# Mutational analysis of a minibinder against an acyl-CoA thioesterase

## The starting design

The starting design is a 77-residue minibinder directed at an acyl-CoA thioesterase from Paracoccaceae.

Target: MNDANWPGPDSRPAILTVARPAEAGRGNTVFGGWIMAQFDHAAGRAGRGIAGQCVIRAVQEMQFHAALPVGSDFAVHAREISRGRTSFTLELVGLANPDHAPVLIATARFIMVAIDEQGGPRALVA

Starting binder: SASDLKASIDENGTVKMTIEKRANSSLSDEEFSKALKAFADVLFEKKVEFFAAGGDPETLKRLQERLARFQEEVNRQ

Structure prediction before any mutation:
């Protein structure tokens, strides 16, 4: 069940960082690949807490809503919204300046798969 | 191919992508993550180019055609 108020003021992000000058191209705008790297890291952190070792199988409906200026604080929130036997779906939201009039930068759903030590799919613990 | 990409940019400059690692892909998990970052760079650059051109419809059409070709190339590879 989706919480229409998530992420809210009390939500803790999986990633909170600052977009530095090295991460930008033209117009002082952060590269999309850097934003994706933060989503990747957020998914890994949240996924580890949910299911232990896991990997990304798919990125669904990733949208870049606004440009991220250099110097912005950047937060990525992640939460589980559904699961199957070995897979689970994370909802991810990237916000600029989360403490001061936050701006929606990007959204996505990641399909994650729990894996064993050999890298094969592993059943989730209920 | 190793992955399936669907990408678009609309008249407001919103860039959207979906990408899945195929079940029989030879890509490692690390290689797939690297590809995700590279694809995000390509798509976001189209957003930047659209706004740099003032959001005009001719530029949008050209960017949409370039994205379609990029998508086809990724899906072929």
């Amino acid at each position: 069940m989706n919480d229409a108020n998530w992420p809210g003021p009390d939500s803790r992000p999986a990633i909170l960082t600052v977009a530095r000058p090295a991460e930008a191209g033209r117009g002082n705008t952060v590269f999309g690949g850097w934003i994706m790297a933060q989503f990747d890291h957020a998914a890994g952190r949240a996924g580890r807490g949910i299911a232990g070792q896991c990997v990304i199988r798919a990125v669904q409906e990733m949208q870049f809503h606004a440009a991220l200026p250099v110097g912005s604080d950047f937060a990525v929130h992640a939460r589980e919204i559904s699961r199957g036997r070995t897979s689970f779906t994370l909802e991810l939201v990237g916000l600029a300046n989360p403490d001061h009039a936050p701006v929606l930068i990007a959204t996505a759903r990641f399909i994650m798969v729990a894996i064993d030590e050999q890298g094969g799919p592993r059943a989730l613990v209920a | 191919s190793a992955s399936d990409l669907k990408a678009s940019i609309d008249e407001n400059g919103t860039v959207k992508m979906t990408i899945e690692k195929r079940a029989n892909s030879s890509l490692s998990d690390e290689e797939f993550s690297k590809a995700l970052k590279a694809f995000a760079d390509v798509l976001f650059e189209k957003k930047v180019e659209f706004f740099a051109a003032g959001g005009d419809p001719e530029t949008l059409k050209r960017l949409q055609e370039r994205l379609a070709r990029f998508q086809e190339e990724v899906n072929r590879q």

The binder's second strand pairs with the target strand running from Arg57 to Phe64. Its first helix lies alongside, crossing the target helix that bears Met36 and Asp40. All structures and binding outcomes here are computational predictions, not measurements. Each design is compared with the parent sequence, the best one found up to that point.

## K21T and A40E

Binder Lys21 makes a backbone hydrogen bond with target Arg57, and binder Ala40 rests against target Met36 and Phe64. Together, K21T and A40E leave the predicted hold far looser than the parent's. The binder shifts, Thr21 only grazes Arg57, and Glu40 lies near target Asp40. Charge repulsion and weakened strand pairing could both contribute.

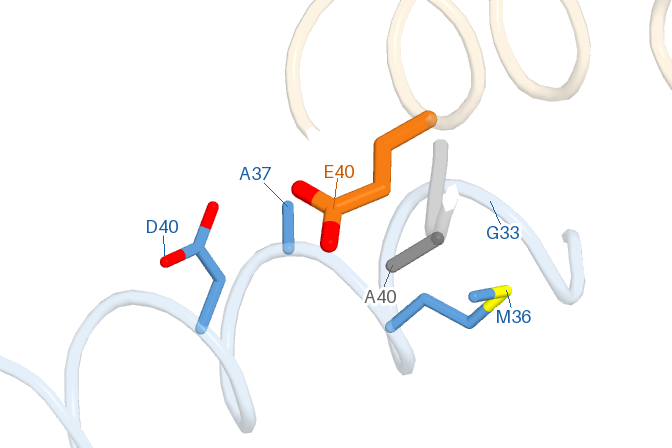
A40E beside target Met36 and Asp40, with the old side chain gray, the new one orange and target residues blue. In every panel, a dashed line is a polar contact in that particular model; only those that persist from model to model count as bonds in the text.

## F32K and K47E

Binder Phe32 packs against target Ile56 and Arg57, while Lys47 hydrogen-bonds to the target backbone at Phe64. With F32K and K47E, predicted binding is much weaker, and no reliable pose emerges. Replacing aromatic packing with a charge may be costly, but so may the charge reversal at position 47.

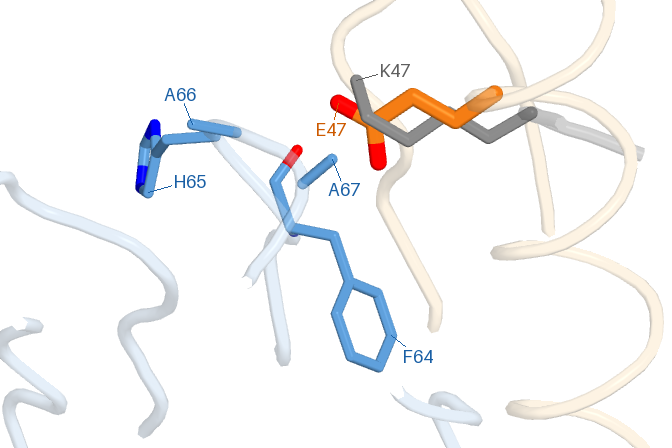
K47E with target Phe64, His65, Ala66 and Ala67.

## T14V

Thr14, on the binder strand, only brushes target Gln63. With T14V, the binder likely ranks alongside the parent. Valine, similar in size, grazes target Gln63 and Phe64, suggesting that the lost hydroxyl matters little.

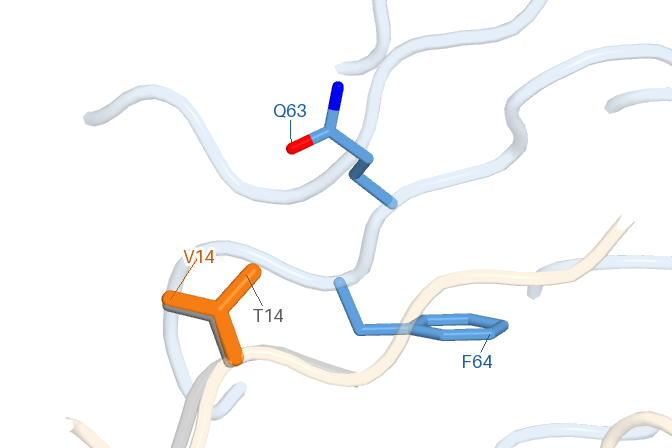
T14V with target Gln63 and Phe64.

## V48Y

Val48, on the binder helix, has no persistent target contact. The V48Y variant is predicted to engage the target about as strongly as the parent. Tyr48 and binder Glu45 now reach target Arg26, but binder Phe44 loses target Thr29, so gains and losses may cancel.

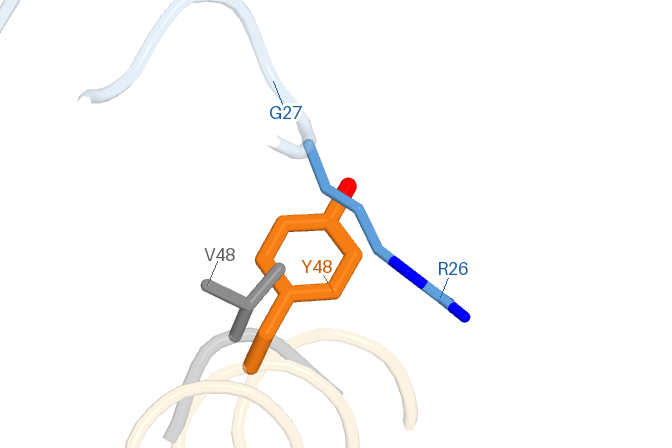
V48Y with target Arg26 and Gly27.

## E20V and L36T

Binder Glu20 lies against target Ala58, and binder Leu36 against target Met36, Ile56 and Val59. The design carrying E20V and L36T shows essentially no change in predicted affinity. Val20 keeps its contact, whereas Thr36 retains only Met36. A smaller side chain seems tolerable at position 36, at least alongside Val20.

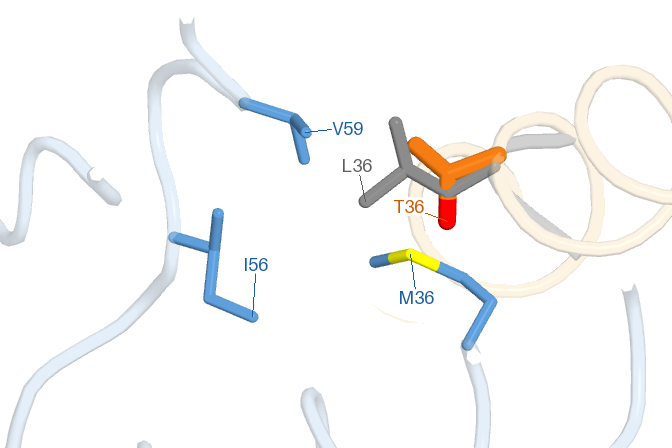
L36T with target Met36, Ile56 and Val59.

## T18N and I19V

Binder Thr18 packs against target Gln60 and hydrogen-bonds to the Glu61 backbone; Ile19 pairs with target Val59. With T18N and I19V, the modelled hold is firmer. These contacts persist, and Asn18 adds a hydrogen bond to the Glu61 side chain. That bond plausibly helps, although the smaller Val19 may also contribute. Both mutations enter the parent sequence.

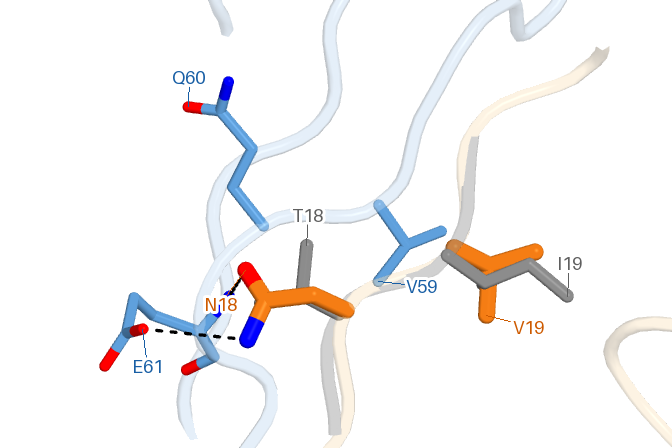
T18N and I19V with target Val59, Gln60 and Glu61.

## K21I and F44E

Binder Lys21 pairs with target Arg57, and Phe44 sits among target Thr29, Gly32, Phe64 and Ala67. K21I and F44E leave the predicted hold far looser, with no dependable pose. Burying a carboxylate in this largely nonpolar site is probably unfavorable, though the loss of Lys21 could share responsibility.

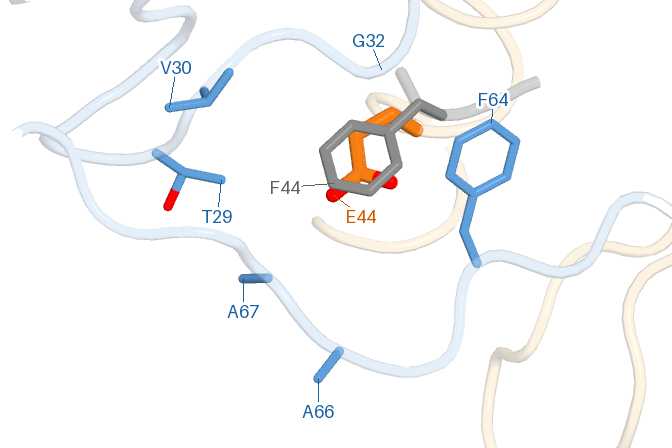
F44E with target Thr29, Gly32, Phe64 and Ala67.

## K47N in the T18N/I19V background

Binder Lys47 packs against target Phe64 and hydrogen-bonds to its backbone. With K47N, predicted binding is weaker than the parent's. The shorter asparagine makes no lasting contact, and a new salt bridge from binder Glu45 to target Arg26 apparently fails to compensate.

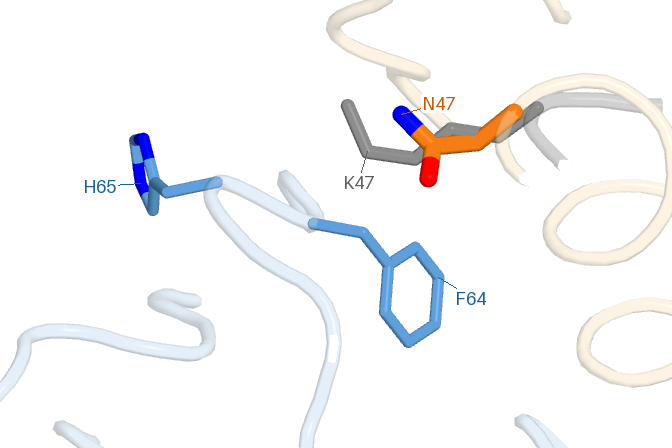
K47N with target Phe64 and His65.

## D29E

Asp29, on the binder helix, touches target Val55. With D29E, the binder likely ranks level with the parent. The longer acid keeps this contact, and although binder Leu36 loses target Ile56, the cost appears negligible.

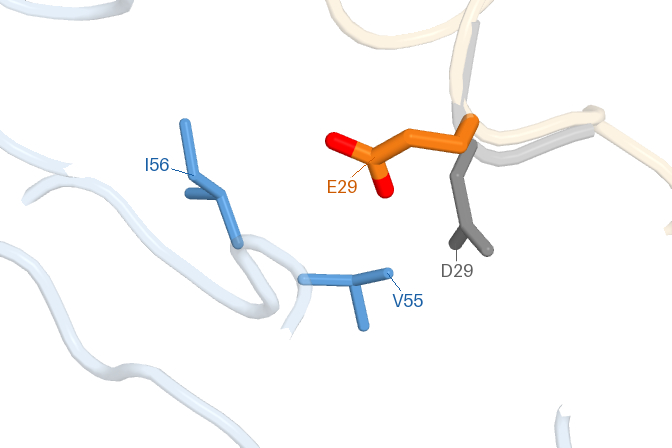
D29E with target Val55 and Ile56.

## F44N

The ring of binder Phe44 contacts target Thr29, Gly32, Phe64 and Ala67. The F44N variant is predicted to engage the target far less strongly. The binder shifts, placing Asn44 against target Gly33 and Trp34, while its Asn18 and Lys21 lose hydrogen bonds to the target strand. In this background, the ring seems to keep the binder seated.

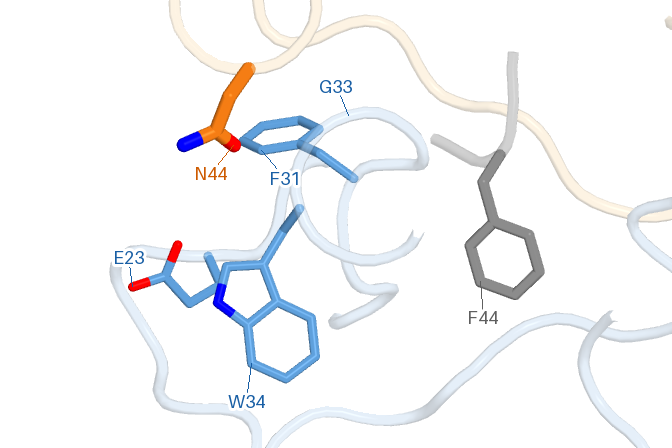
F44N with target Phe31, Gly33 and Trp34.

## V15T, S33R and F44N

Binder Val15 pairs with target Phe64, Ser33 hydrogen-bonds to target Asp40, and Phe44 occupies its site beside target Gly32. The design carrying V15T, S33R and F44N shows a gain in predicted affinity. Thr15 preserves the pairing, Arg33 forms a salt bridge with Asp40, and Asn44 hydrogen-bonds to the target backbone at Val30. Binder Leu43 also reaches Phe64.

Since F44N alone is unfavorable, its effect depends on the accompanying mutations. The salt bridge may steady the helix so that asparagine can find a partner, but Thr15 could matter too. All three are carried forward.

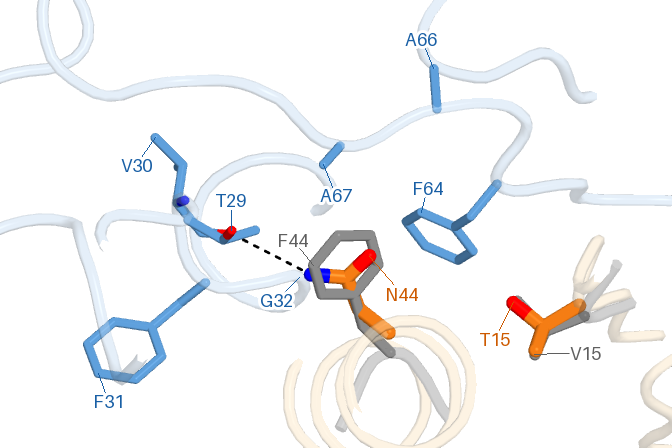
F44N and V15T with target Val30, Gly32 and Phe64.

## N18W, V19I and L36R

Binder Asn18 hydrogen-bonds to target Glu61, Val19 pairs with target Val59, and Leu36 meets target Met36, Ile56 and Val59. With N18W, V19I and L36R, the modelled hold is far looser, and no credible pose is found. Ile19 was accommodated in the starting design, so likelier causes are the bulky tryptophan displacing a polar contact or the arginine entering a hydrophobic patch.

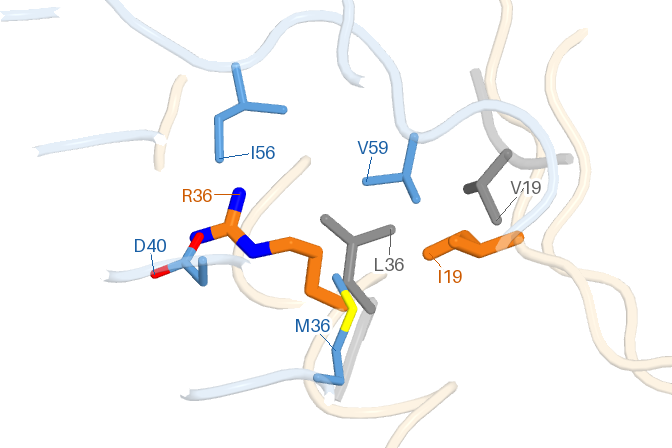
L36R and V19I with target Met36, Asp40, Ile56 and Val59.

## A40E

Binder Ala40 now fits against target Gly32, Met36 and Phe64. A40E alone leaves the predicted hold far looser. Glu40 still touches Met36 and Phe64, but the binder moves and its Asn18 loses its hydrogen bonds to target Glu61. Both designs containing A40E shift, suggesting that this close-packed site cannot accommodate a long, charged side chain.

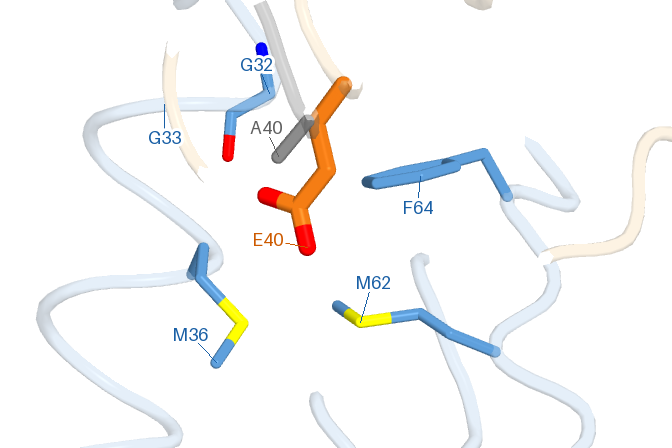
A40E with target Gly32, Met36, Met62 and Phe64.

## K47N in the background including V15T, S33R and F44N

Binder Lys47 here packs against target Phe64 and hydrogen-bonds to the Ala66 backbone. With K47N, predicted binding is stronger. Asn47 packs against Phe64 and bonds to its backbone, while binder Asn44 gains contact with Phe64 and Val48 with target Ala67. The smaller residue now at position 44 may let the helix approach closely enough for asparagine to reach, which would explain the contrast with the earlier K47N design. The mutation is retained.

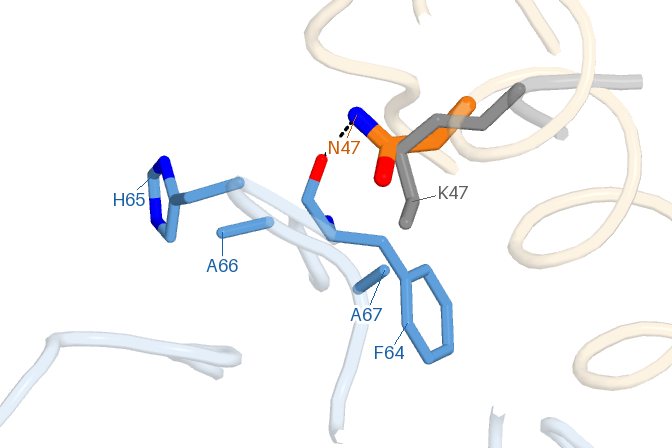
K47N with target Phe64, His65, Ala66 and Ala67.

## K37Y

Binder Lys37 lies across target Met36 and Ala37. With K37Y, the binder likely ranks alongside the parent. Tyrosine keeps these contacts and adds a hydrogen bond to target Asp40, perhaps of little value because binder Arg33 already engages that carboxylate.

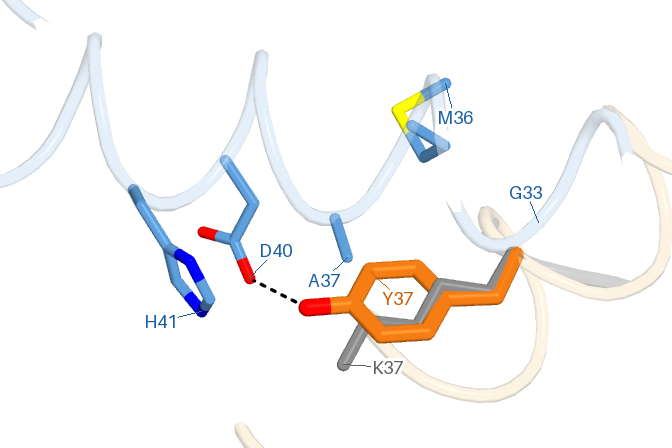
K37Y with target Met36, Ala37 and Asp40.

## L36F, K37Y and E49W

Binder Leu36 packs against target Met36, Ile56 and Val59, Lys37 against target Met36 and Ala37, and Glu49 skims target Arg26. The variant with L36F, K37Y and E49W is predicted to engage the target far less strongly. Phe36 reaches target Asp40 and Phe110 but loses Ile56, Tyr37 bonds to Asp40, and Trp49 finds no stable partner. Binder Asn18 and Asn47 also lose contacts. Because K37Y alone is neutral, crowding by Phe36 is a plausible cause, although Trp49 or the combination cannot be excluded.

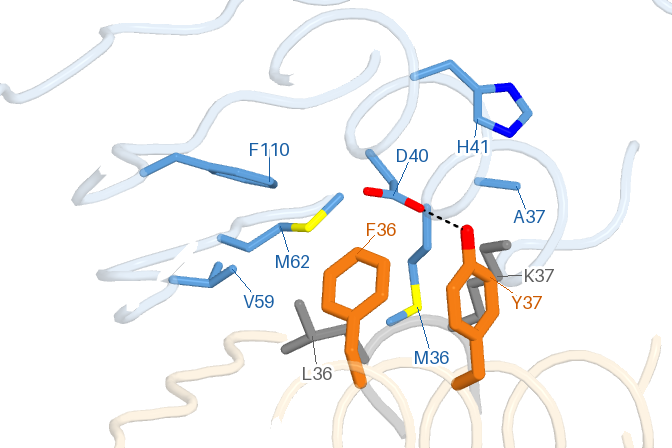
L36F and K37Y with target Met36, Asp40, Val59 and Phe110.

## The resulting design

The best design carries V15T, T18N, I19V, S33R, F44N and K47N. It has a confidently modelled interface and is predicted to bind far better than the starting design.

Final binder: SASDLKASIDENGTTKMNVEKRANSSLSDEEFRKALKAFADVLNEKNVEFFAAGGDPETLKRLQERLARFQEEVNRQ

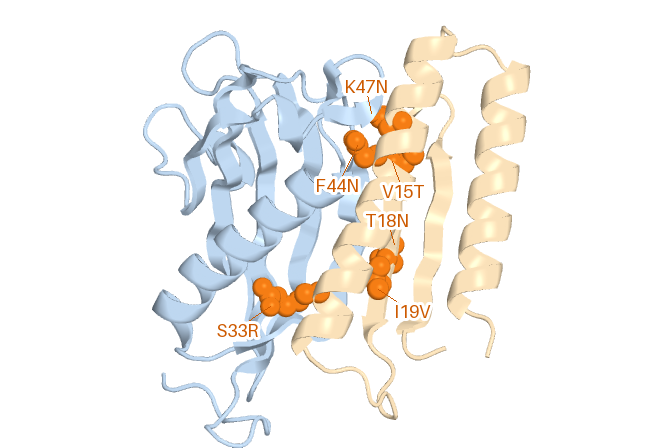
The final complex, with the target pale blue, the binder pale orange and mutated side chains as orange spheres.

## What the target favors

The predictions favor backbone pairing from binder positions 15, 17, 19 and 21 to the target strand, with Asn18 supplying a polar partner for target Glu61. Lys21 and Phe32 are best preserved, although neither is tested alone. Along the binder helix, the favored pattern is arginine at 33 facing target Asp40, a moderate, uncharged side chain at 36, and alanine at 40 against target Met36 and Phe64.

Binder positions 44 and 47 are best chosen together. Phe44 suits Lys47, whereas asparagines at both, bonding to the target backbone, score best in the presence of Thr15 and Arg33. Positions 14, 20, 29, 37 and 48 tolerate the mutations tried without predicted benefit. The predictions disfavor glutamate at 40, F44N on its own and, less certainly, charges at 32 or 44, glutamate at 47 and bulky residues at 18 or 36.